Engineer: The target is a response regulator from Oligoflexus, possibly just one domain of it.

Target sequence: MAEPQRFAILIVDDEQDLCESLAYVLEDFGFETSTATTTAQAYHQIMNGRVDIVLSDVRMPGENGVEMIRRVRKQKPHEPVFILMTGFTDISEKDALAAGAEVMLRKPVKLEQLQVLLERIRKQLQEKAPA

Starting minibinder: PSELERRVVRGLRRRLDLLQRRFGVDIPEERSDRLIAALLDRFRERRRRRRRNGENDPDDTEEQRDRKVFREVAFDLVQEFKRIAAELKAENDQ

Co-folded model of the target and the binder:
Amino acid sequence: MAEPQRFAILIVDDEQDLCESLAYVLEDFGFETSTATTTAQAYHQIMNGRVDIVLSDVRMPGENGVEMIRRVRKQKPHEPVFILMTGFTDISEKDALAAGAEVMLRKPVKLEQLQVLLERIRKQLQEKAPA
Amino acid sequence: PSELERRVVRGLRRRLDLLQRRFGVDIPEERSDRLIAALLDRFRERRRRRRRNGENDPDDTEEQRDRKVFREVAFDLVQEFKRIAAELKAENDQ
């Protein structure tokens, strides 16, 4: 039996424990995972590896997640898919979507909502893949 | 509480203790007890929902299914810990 391609999710958050705990959950959801604790690490992995989806916190020391999206979109206008995890006061939703985020999730992230969202994105990515 | 639930509580408590040591934050015992109780309730709810909705991988053992639910609740613990730690820092900065 051919197995479906597992899409790669990069988890970006300055808290390593959050990255690690979320990675286990997303692997259970059927994704390959990688982690970055800085936007510099994340940018490097996006530019030099296969990353289909980025799940990023907005608020991080130094460069925030929205600024990172802007940098990536200068080089990669259409990929990866960006999902931002936002706090109550972190962002202008307008600015995040204008920068190229696909979706914003309010923290605390509800895993049921995340799972539904990721299944929708998986289908969209599968539709774009060569038949 | 069942033996499974006692194991879940011990696991969550161990994770919370590790987080507190790593970040140098002492969460009041009453808050940590309420957090652990709430997370056990989430474990129970997710476990029931997966069975009711047929969301379990048929190849998983019961232990593997419970481990997956625990991982979800452990992620919730980390999120809640970050929020509580931020609140405590804001109070100290006042």
């Amino acid at each position: 039996m051919a197995e479906p391609q597992r899409f790669a999710i990069l988890i970006v958050d300055d808290e390593q424990d959050l990255c690690e705990s979320l990675a286990y959950v997303l692997e259970d959801f059927g994704f390959e995972t990688s982690t970055a604790t800085t936007t510099a690490q994340a940018y490097h992995q996006i530019m030099n590896g296969r990353v289909d989806i980025v799940l990023s916190d907005v608020r991080m020391p130094g460069e925030n997640g929205v600024e990172m999206i802007r940098r990536v979109r200068k080089q990669k206008p259409h990929e990866p898919v960006f999902i931002l995890m936002t706090g109550f006061t972190d962002i202008s939703e307008k600015d995040a979507l204008a920068a190229g985020a696909e979706v914003m999730l309010r923290k605390p992230v509800k895993l049921e909502q995340l799972q539904v969202l990721l299944e929708r994105i998986r289908k969209q990515l599968q539709e774009k893949a060569p038949a | 509480p069942s033996e499974l639930e006692r194991r879940v509580v011990r696991g969550l408590r161990r994770r919370l203790d590790l987080l507190q040591r790593r970040f140098g934050v002492d969460i009041p015992e009453e808050r940590s007890d309420r957090l652990i109780a709430a997370l056990l309730d989430r474990f129970r709810e997710r476990r029931r929902r997966r069975r009711r909705n047929g969301e379990n991988d048929p190849d998983d053992t019961e232990e593997q299914r419970d481990r997956k639910v625990f991982r979800e609740v452990a992620f919730d613990l980390v999120q809640e810990f970050k929020r509580i730690a931020a609140e405590l820092k804001a109070e100290n900065d006042q």

Analyst: All structures and binding effects here are computed predictions, untested by experiment.

Engineer: What does R15→K, in the binder's first helix, do?

Analyst: It ranks higher and becomes the baseline. Neither side chain steadily contacts the target. Elsewhere, binder K82 gains salt bridges to target D14 and D57, but the contacts don't show how the mutation would cause that.

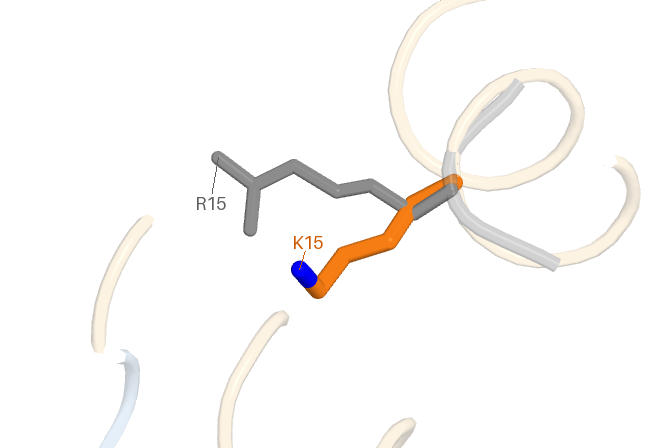
Close-up of R15→K, with the old side chain gray and the new one orange; target residues, blue in close-ups, are too distant to appear. Only one of the repeated predictions is pictured each time, with dashes for its possible hydrogen bonds; only those that persist from model to model count as bonds in the text.

Engineer: And K82→L, in the third helix?

Analyst: It scores far below the baseline. The lysine forms salt bridges with target D13, D14 and D57 and rests against E15, whereas the leucine variant cannot be placed reliably. Losing the positive charge probably removes an anchor in this acidic patch.

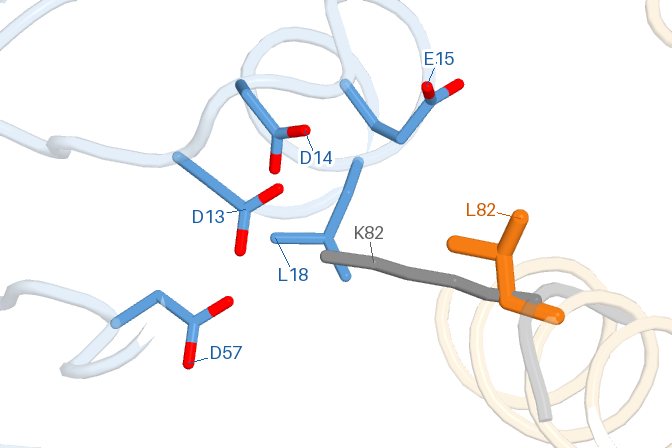
K82→L laid onto the earlier pose, with target D13, D14, E15, L18 and D57.

Engineer: How does Q79→M fare, one turn earlier?

Analyst: It is predicted to weaken binding greatly. Glutamine lies against target loop residues P108 and V109 and hydrogen-bonds to the V109 backbone. Methionine is similar in size but lacks the amide, which may be why no dependable binding arrangement emerges.

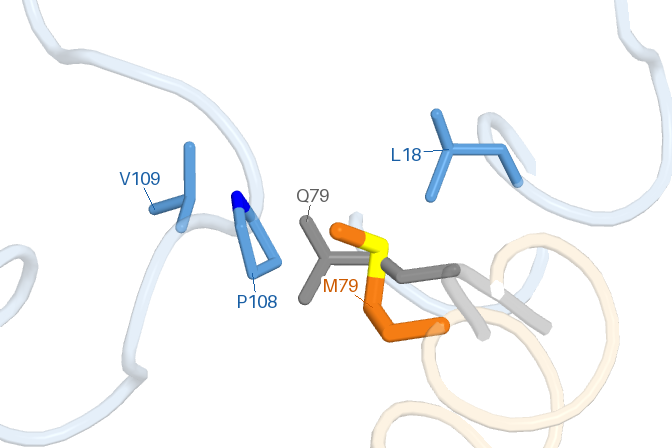
Q79→M beside target L18, P108 and V109.

Engineer: What about R46→H + D76→L + V78→E, across the second and third helices?

Analyst: That combination ranks lower. Binder position 46 loses its salt bridge to target E112, while 76 only grazes the target either way. Binder E78 gains a hydrogen bond to target S21 but brings negative charge close to target D17. Contacts also rearrange elsewhere, with binder F75 losing target S21 and V109. Repulsion is plausible, but no single mutation can be blamed.

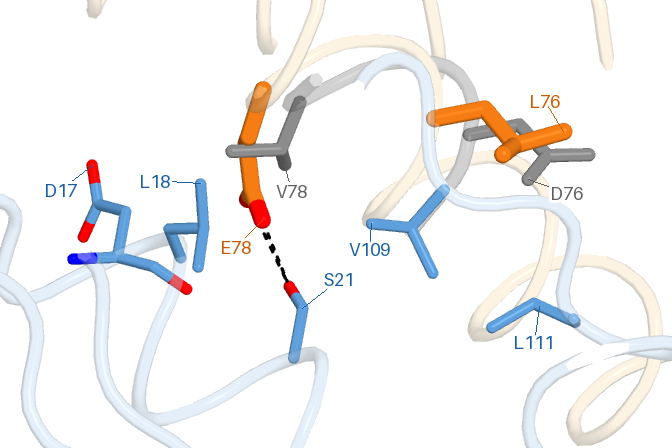
V78→E and D76→L with target D17, L18, S21, V109 and L111.

Engineer: What happens with F23→H, in the first helix?

Analyst: It is predicted to be helpful and is carried forward. Phenylalanine simply rests against target E15, while histidine hydrogen-bonds to both E15 and D17. A ring that can donate hydrogen bonds seems better suited to these carboxylates.

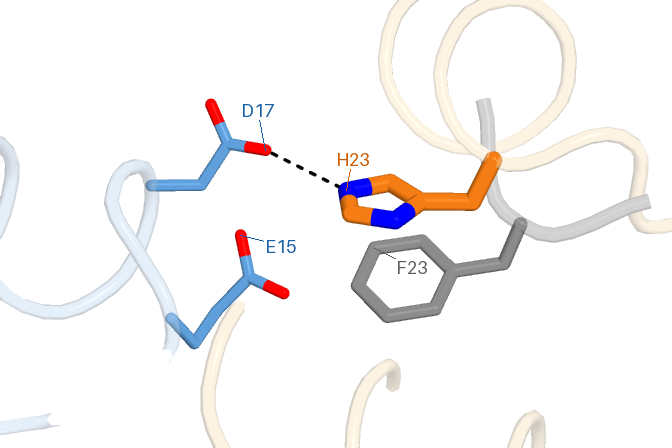
F23→H next to target E15 and D17.

Engineer: And V69→L + A74→D + K82→L, all in the third helix?

Analyst: This trial scores above the baseline, so all three mutations stay. Binder position 69 still has no steady contact, and D74 just brushes target S21. Binder L82 gives up the lysine's salt bridges, and its closeness to the positive target K107, to sit against target E15 and L18. Since K82→L alone ranks far lower in the earlier design, context matters. Perhaps binder H23 now secures the acidic patch, though the accompanying mutations could also contribute.

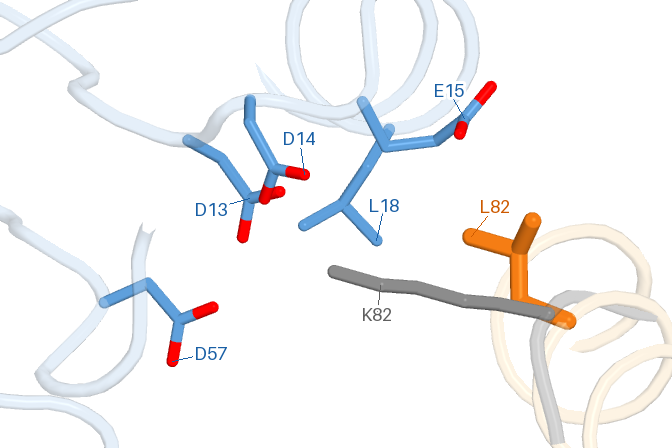
K82→L with target D13, D14, E15, L18 and D57.

Engineer: What does R46→N do in the second helix?

Analyst: It ranks about level, and the baseline keeps arginine. Asparagine loses the salt bridge to target E112 and makes no lasting contact in its place, suggesting that this pairing adds little.

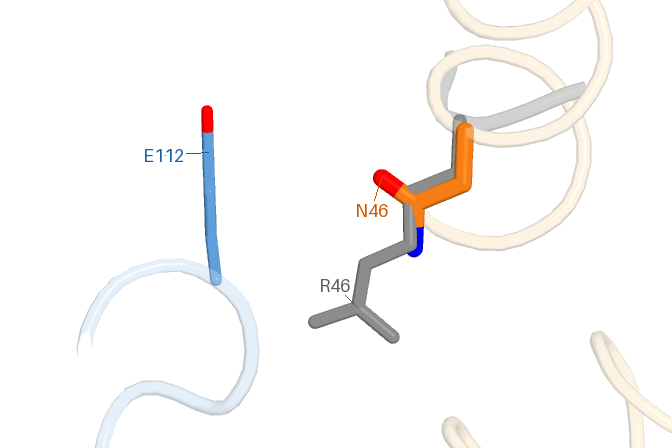
R46→N shown with target E112.

Engineer: How about R71→H, in the third helix?

Analyst: It is predicted to be harmless, without enough benefit to be adopted. Histidine still lies against target Y24 and replaces the salt bridge to target D28 with a hydrogen bond. A full positive charge appears unnecessary here.

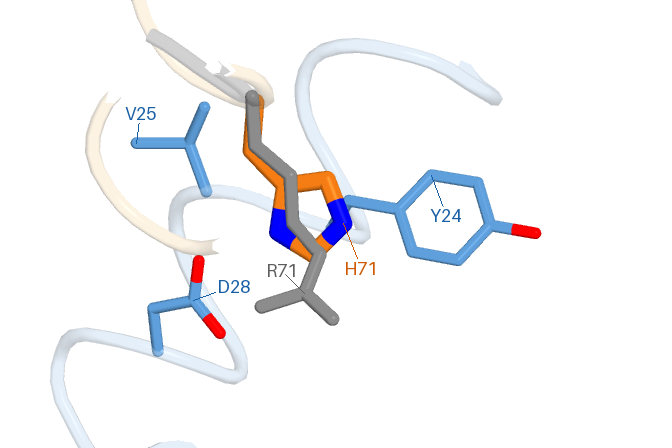
R71→H near target Y24, V25 and D28.

Engineer: And R71→D?

Analyst: That is computed to be highly unfavorable, with no trustworthy placement of the binder. Where arginine and histidine can both bond to target D28, aspartate would face it with a like charge, so repulsion is a likely cause.

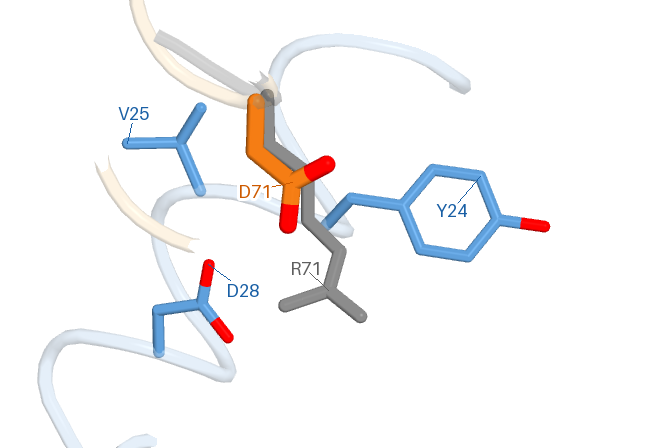
R71→D laid onto the earlier pose, with target Y24, V25 and D28.

Engineer: What comes of R71→D + E72→L + V78→L, along the same helix?

Analyst: Together they score below the baseline. This time there is a modeled pose, with binder D71 against target Y24 and near the negative D28. Binder L72 adds target F29 to its contacts with V25 and L111, and binder L78 keeps target D17 and L18. Binder L19 and H23 lose their respective packing and hydrogen bond with target D17. The leucines may partly offset the aspartate, but neither is isolated.

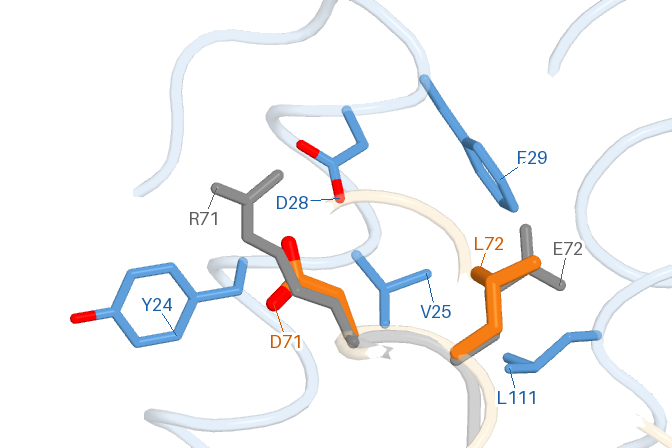
R71→D and E72→L with target Y24, V25, D28, F29 and L111.

Engineer: And R46→Q + K68→G + F75→H, in the second and third helices?

Analyst: The set is predicted to be very harmful, and no convincing complex emerges. In the baseline, binder R46 pairs with target E112, binder K68 leans on target D28, and binder F75 nestles among target L18, S21, L22, V109 and L111. A polar histidine probably suits that mostly hydrophobic patch poorly, and glycine may loosen the helix, but these effects cannot be separated.

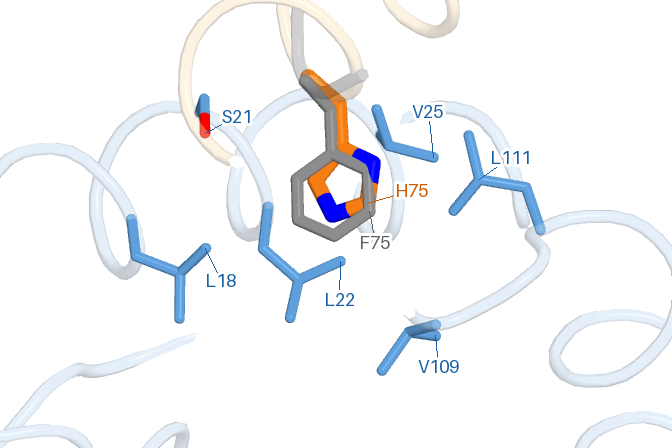
F75→H laid onto the earlier pose, among target L18, S21, L22, V25, V109 and L111.

Engineer: What does the charge reversal E72→K do?

Analyst: It scores about even with the baseline, which stays as it is. Glutamate lies against target V25 and L111, and lysine against F29 and L111. With these nonpolar partners, the side chain's carbon stretch may matter more than its charge.

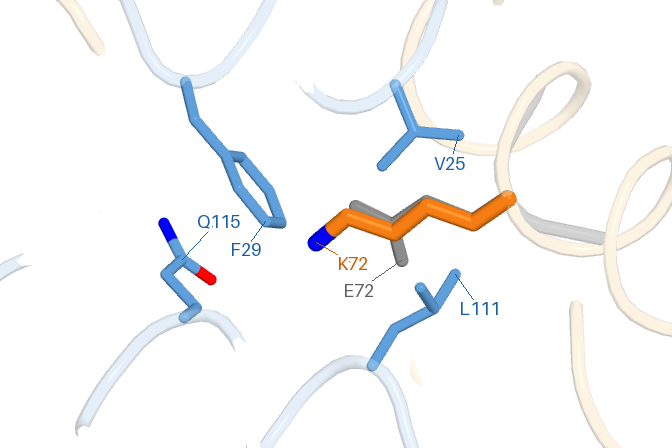
E72→K with target V25, F29, L111 and Q115.

Engineer: How about H23→F, restoring the starting residue?

Analyst: It ranks far lower. The hydrogen bonds to target E15 and D17 disappear and the binder shifts, leaving F23 skimming target P108 and V109. Earlier designs hold their pose with F23 when they also have K82, so the binder may need at least one of these polar anchors, H23 or K82.

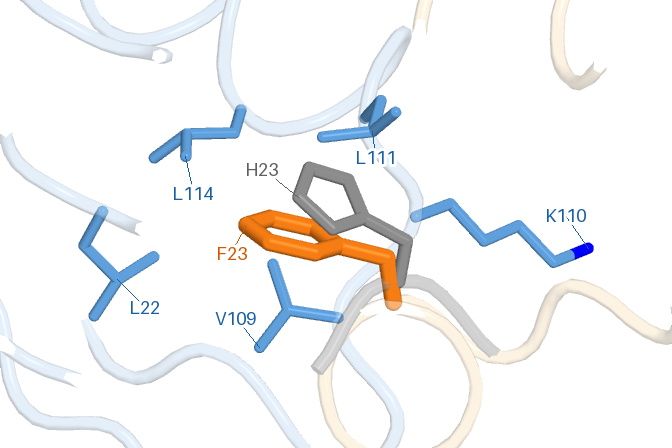
H23→F with the old binder laid onto the new pose, near target L22, V109, K110, L111 and L114.

Engineer: And L82→V, in the third helix?

Analyst: Predicted binding is essentially unchanged, and leucine stays. Valine also reaches target E15 and L18, although binder F75 loses contact with target V109. A smaller hydrophobic side chain seems sufficient.

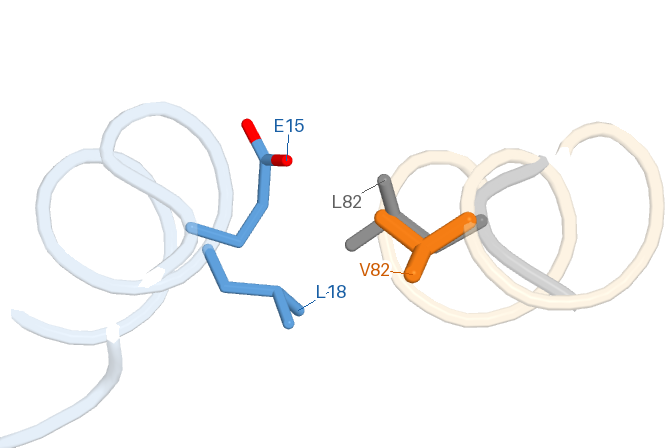
L82→V beside target E15 and L18.

Engineer: What about L19→V + R46→L + E72→F, one in each helix?

Analyst: This trial is computed to be unfavorable. Binder V19 still meets target D17. Binder L46 loses the salt bridge to target E112, while binder F72 leaves target V25 and lies against F29, L111 and E112. New salt bridges join binder R22 to target E20 and binder R42 to target E112. These mixed changes don't clearly explain the decline.

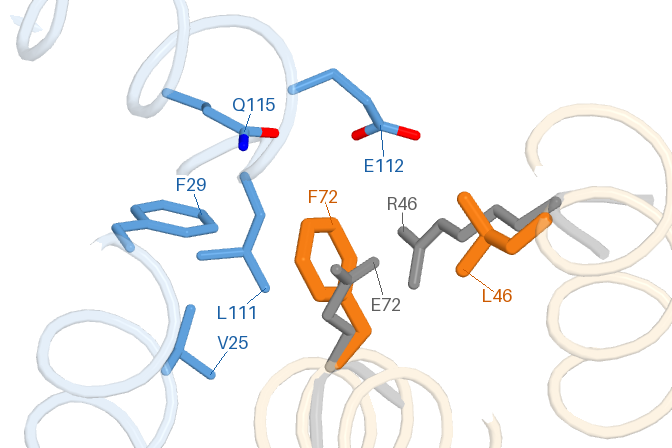
E72→F and R46→L with target V25, F29, L111, E112 and Q115.

Engineer: How does F75→V fare, in the third helix?

Analyst: It is predicted to weaken binding sharply. Valine keeps target S21, L22 and L111 and picks up V25, but loses L18 and V109. Binder L82 also parts from target L18. Being hydrophobic is apparently not enough, and the large ring probably serves to span the patch.

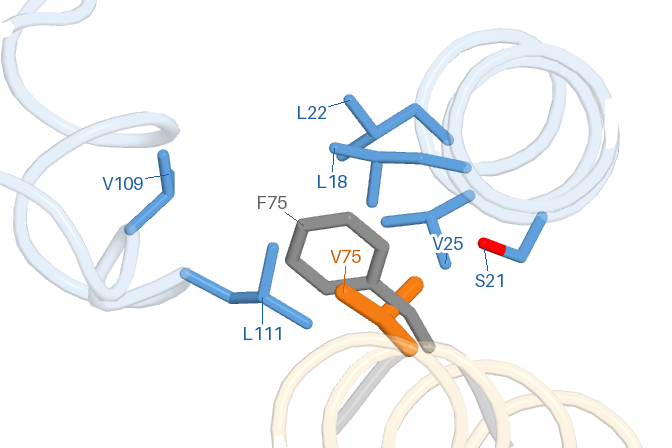
F75→V among target L18, S21, L22, V25, V109 and L111.

Engineer: Which design is best overall?

Analyst: The one carrying R15→K + F23→H + V69→L + A74→D + K82→L. It ranks far higher than the start, and its interface is predicted with confidence.

Final sequence: PSELERRVVRGLRRKLDLLQRRHGVDIPEERSDRLIAALLDRFRERRRRRRRNGENDPDDTEEQRDRKLFREVDFDLVQEFLRIAAELKAENDQ

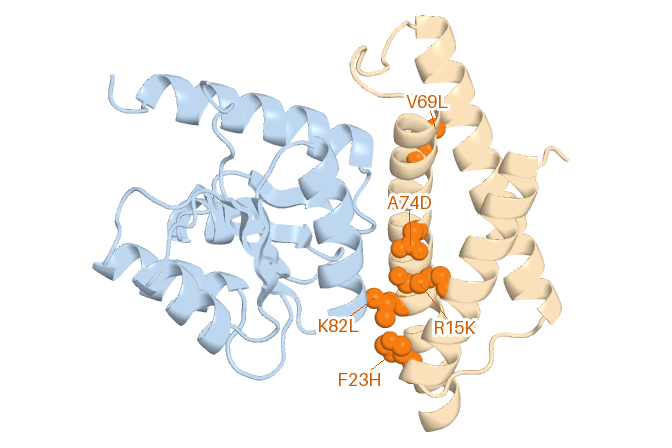
The whole final complex, with the target pale blue, the binder pale orange and side chains that differ from the start as orange spheres.

Engineer: What does this target want from a binder?

Analyst: The predictions favor a third helix that sets a large hydrophobic ring, F75, among target L18, L22, V109 and L111, with an amide, Q79, bonding to the target's V109 backbone. Binder position 71 suits a hydrogen-bond donor facing target D28, either arginine or histidine. The target's acidic patch around E15 appears to need a polar partner, supplied in the final design by binder H23. In that setting, leucine or valine serves at binder position 82.

Binder positions 46 and 72 look more tolerant, accepting asparagine and lysine respectively. The predictions argue against shrinking binder F75, giving up the amide at 79, placing an acid at 71, or leaving both 23 and 82 nonpolar.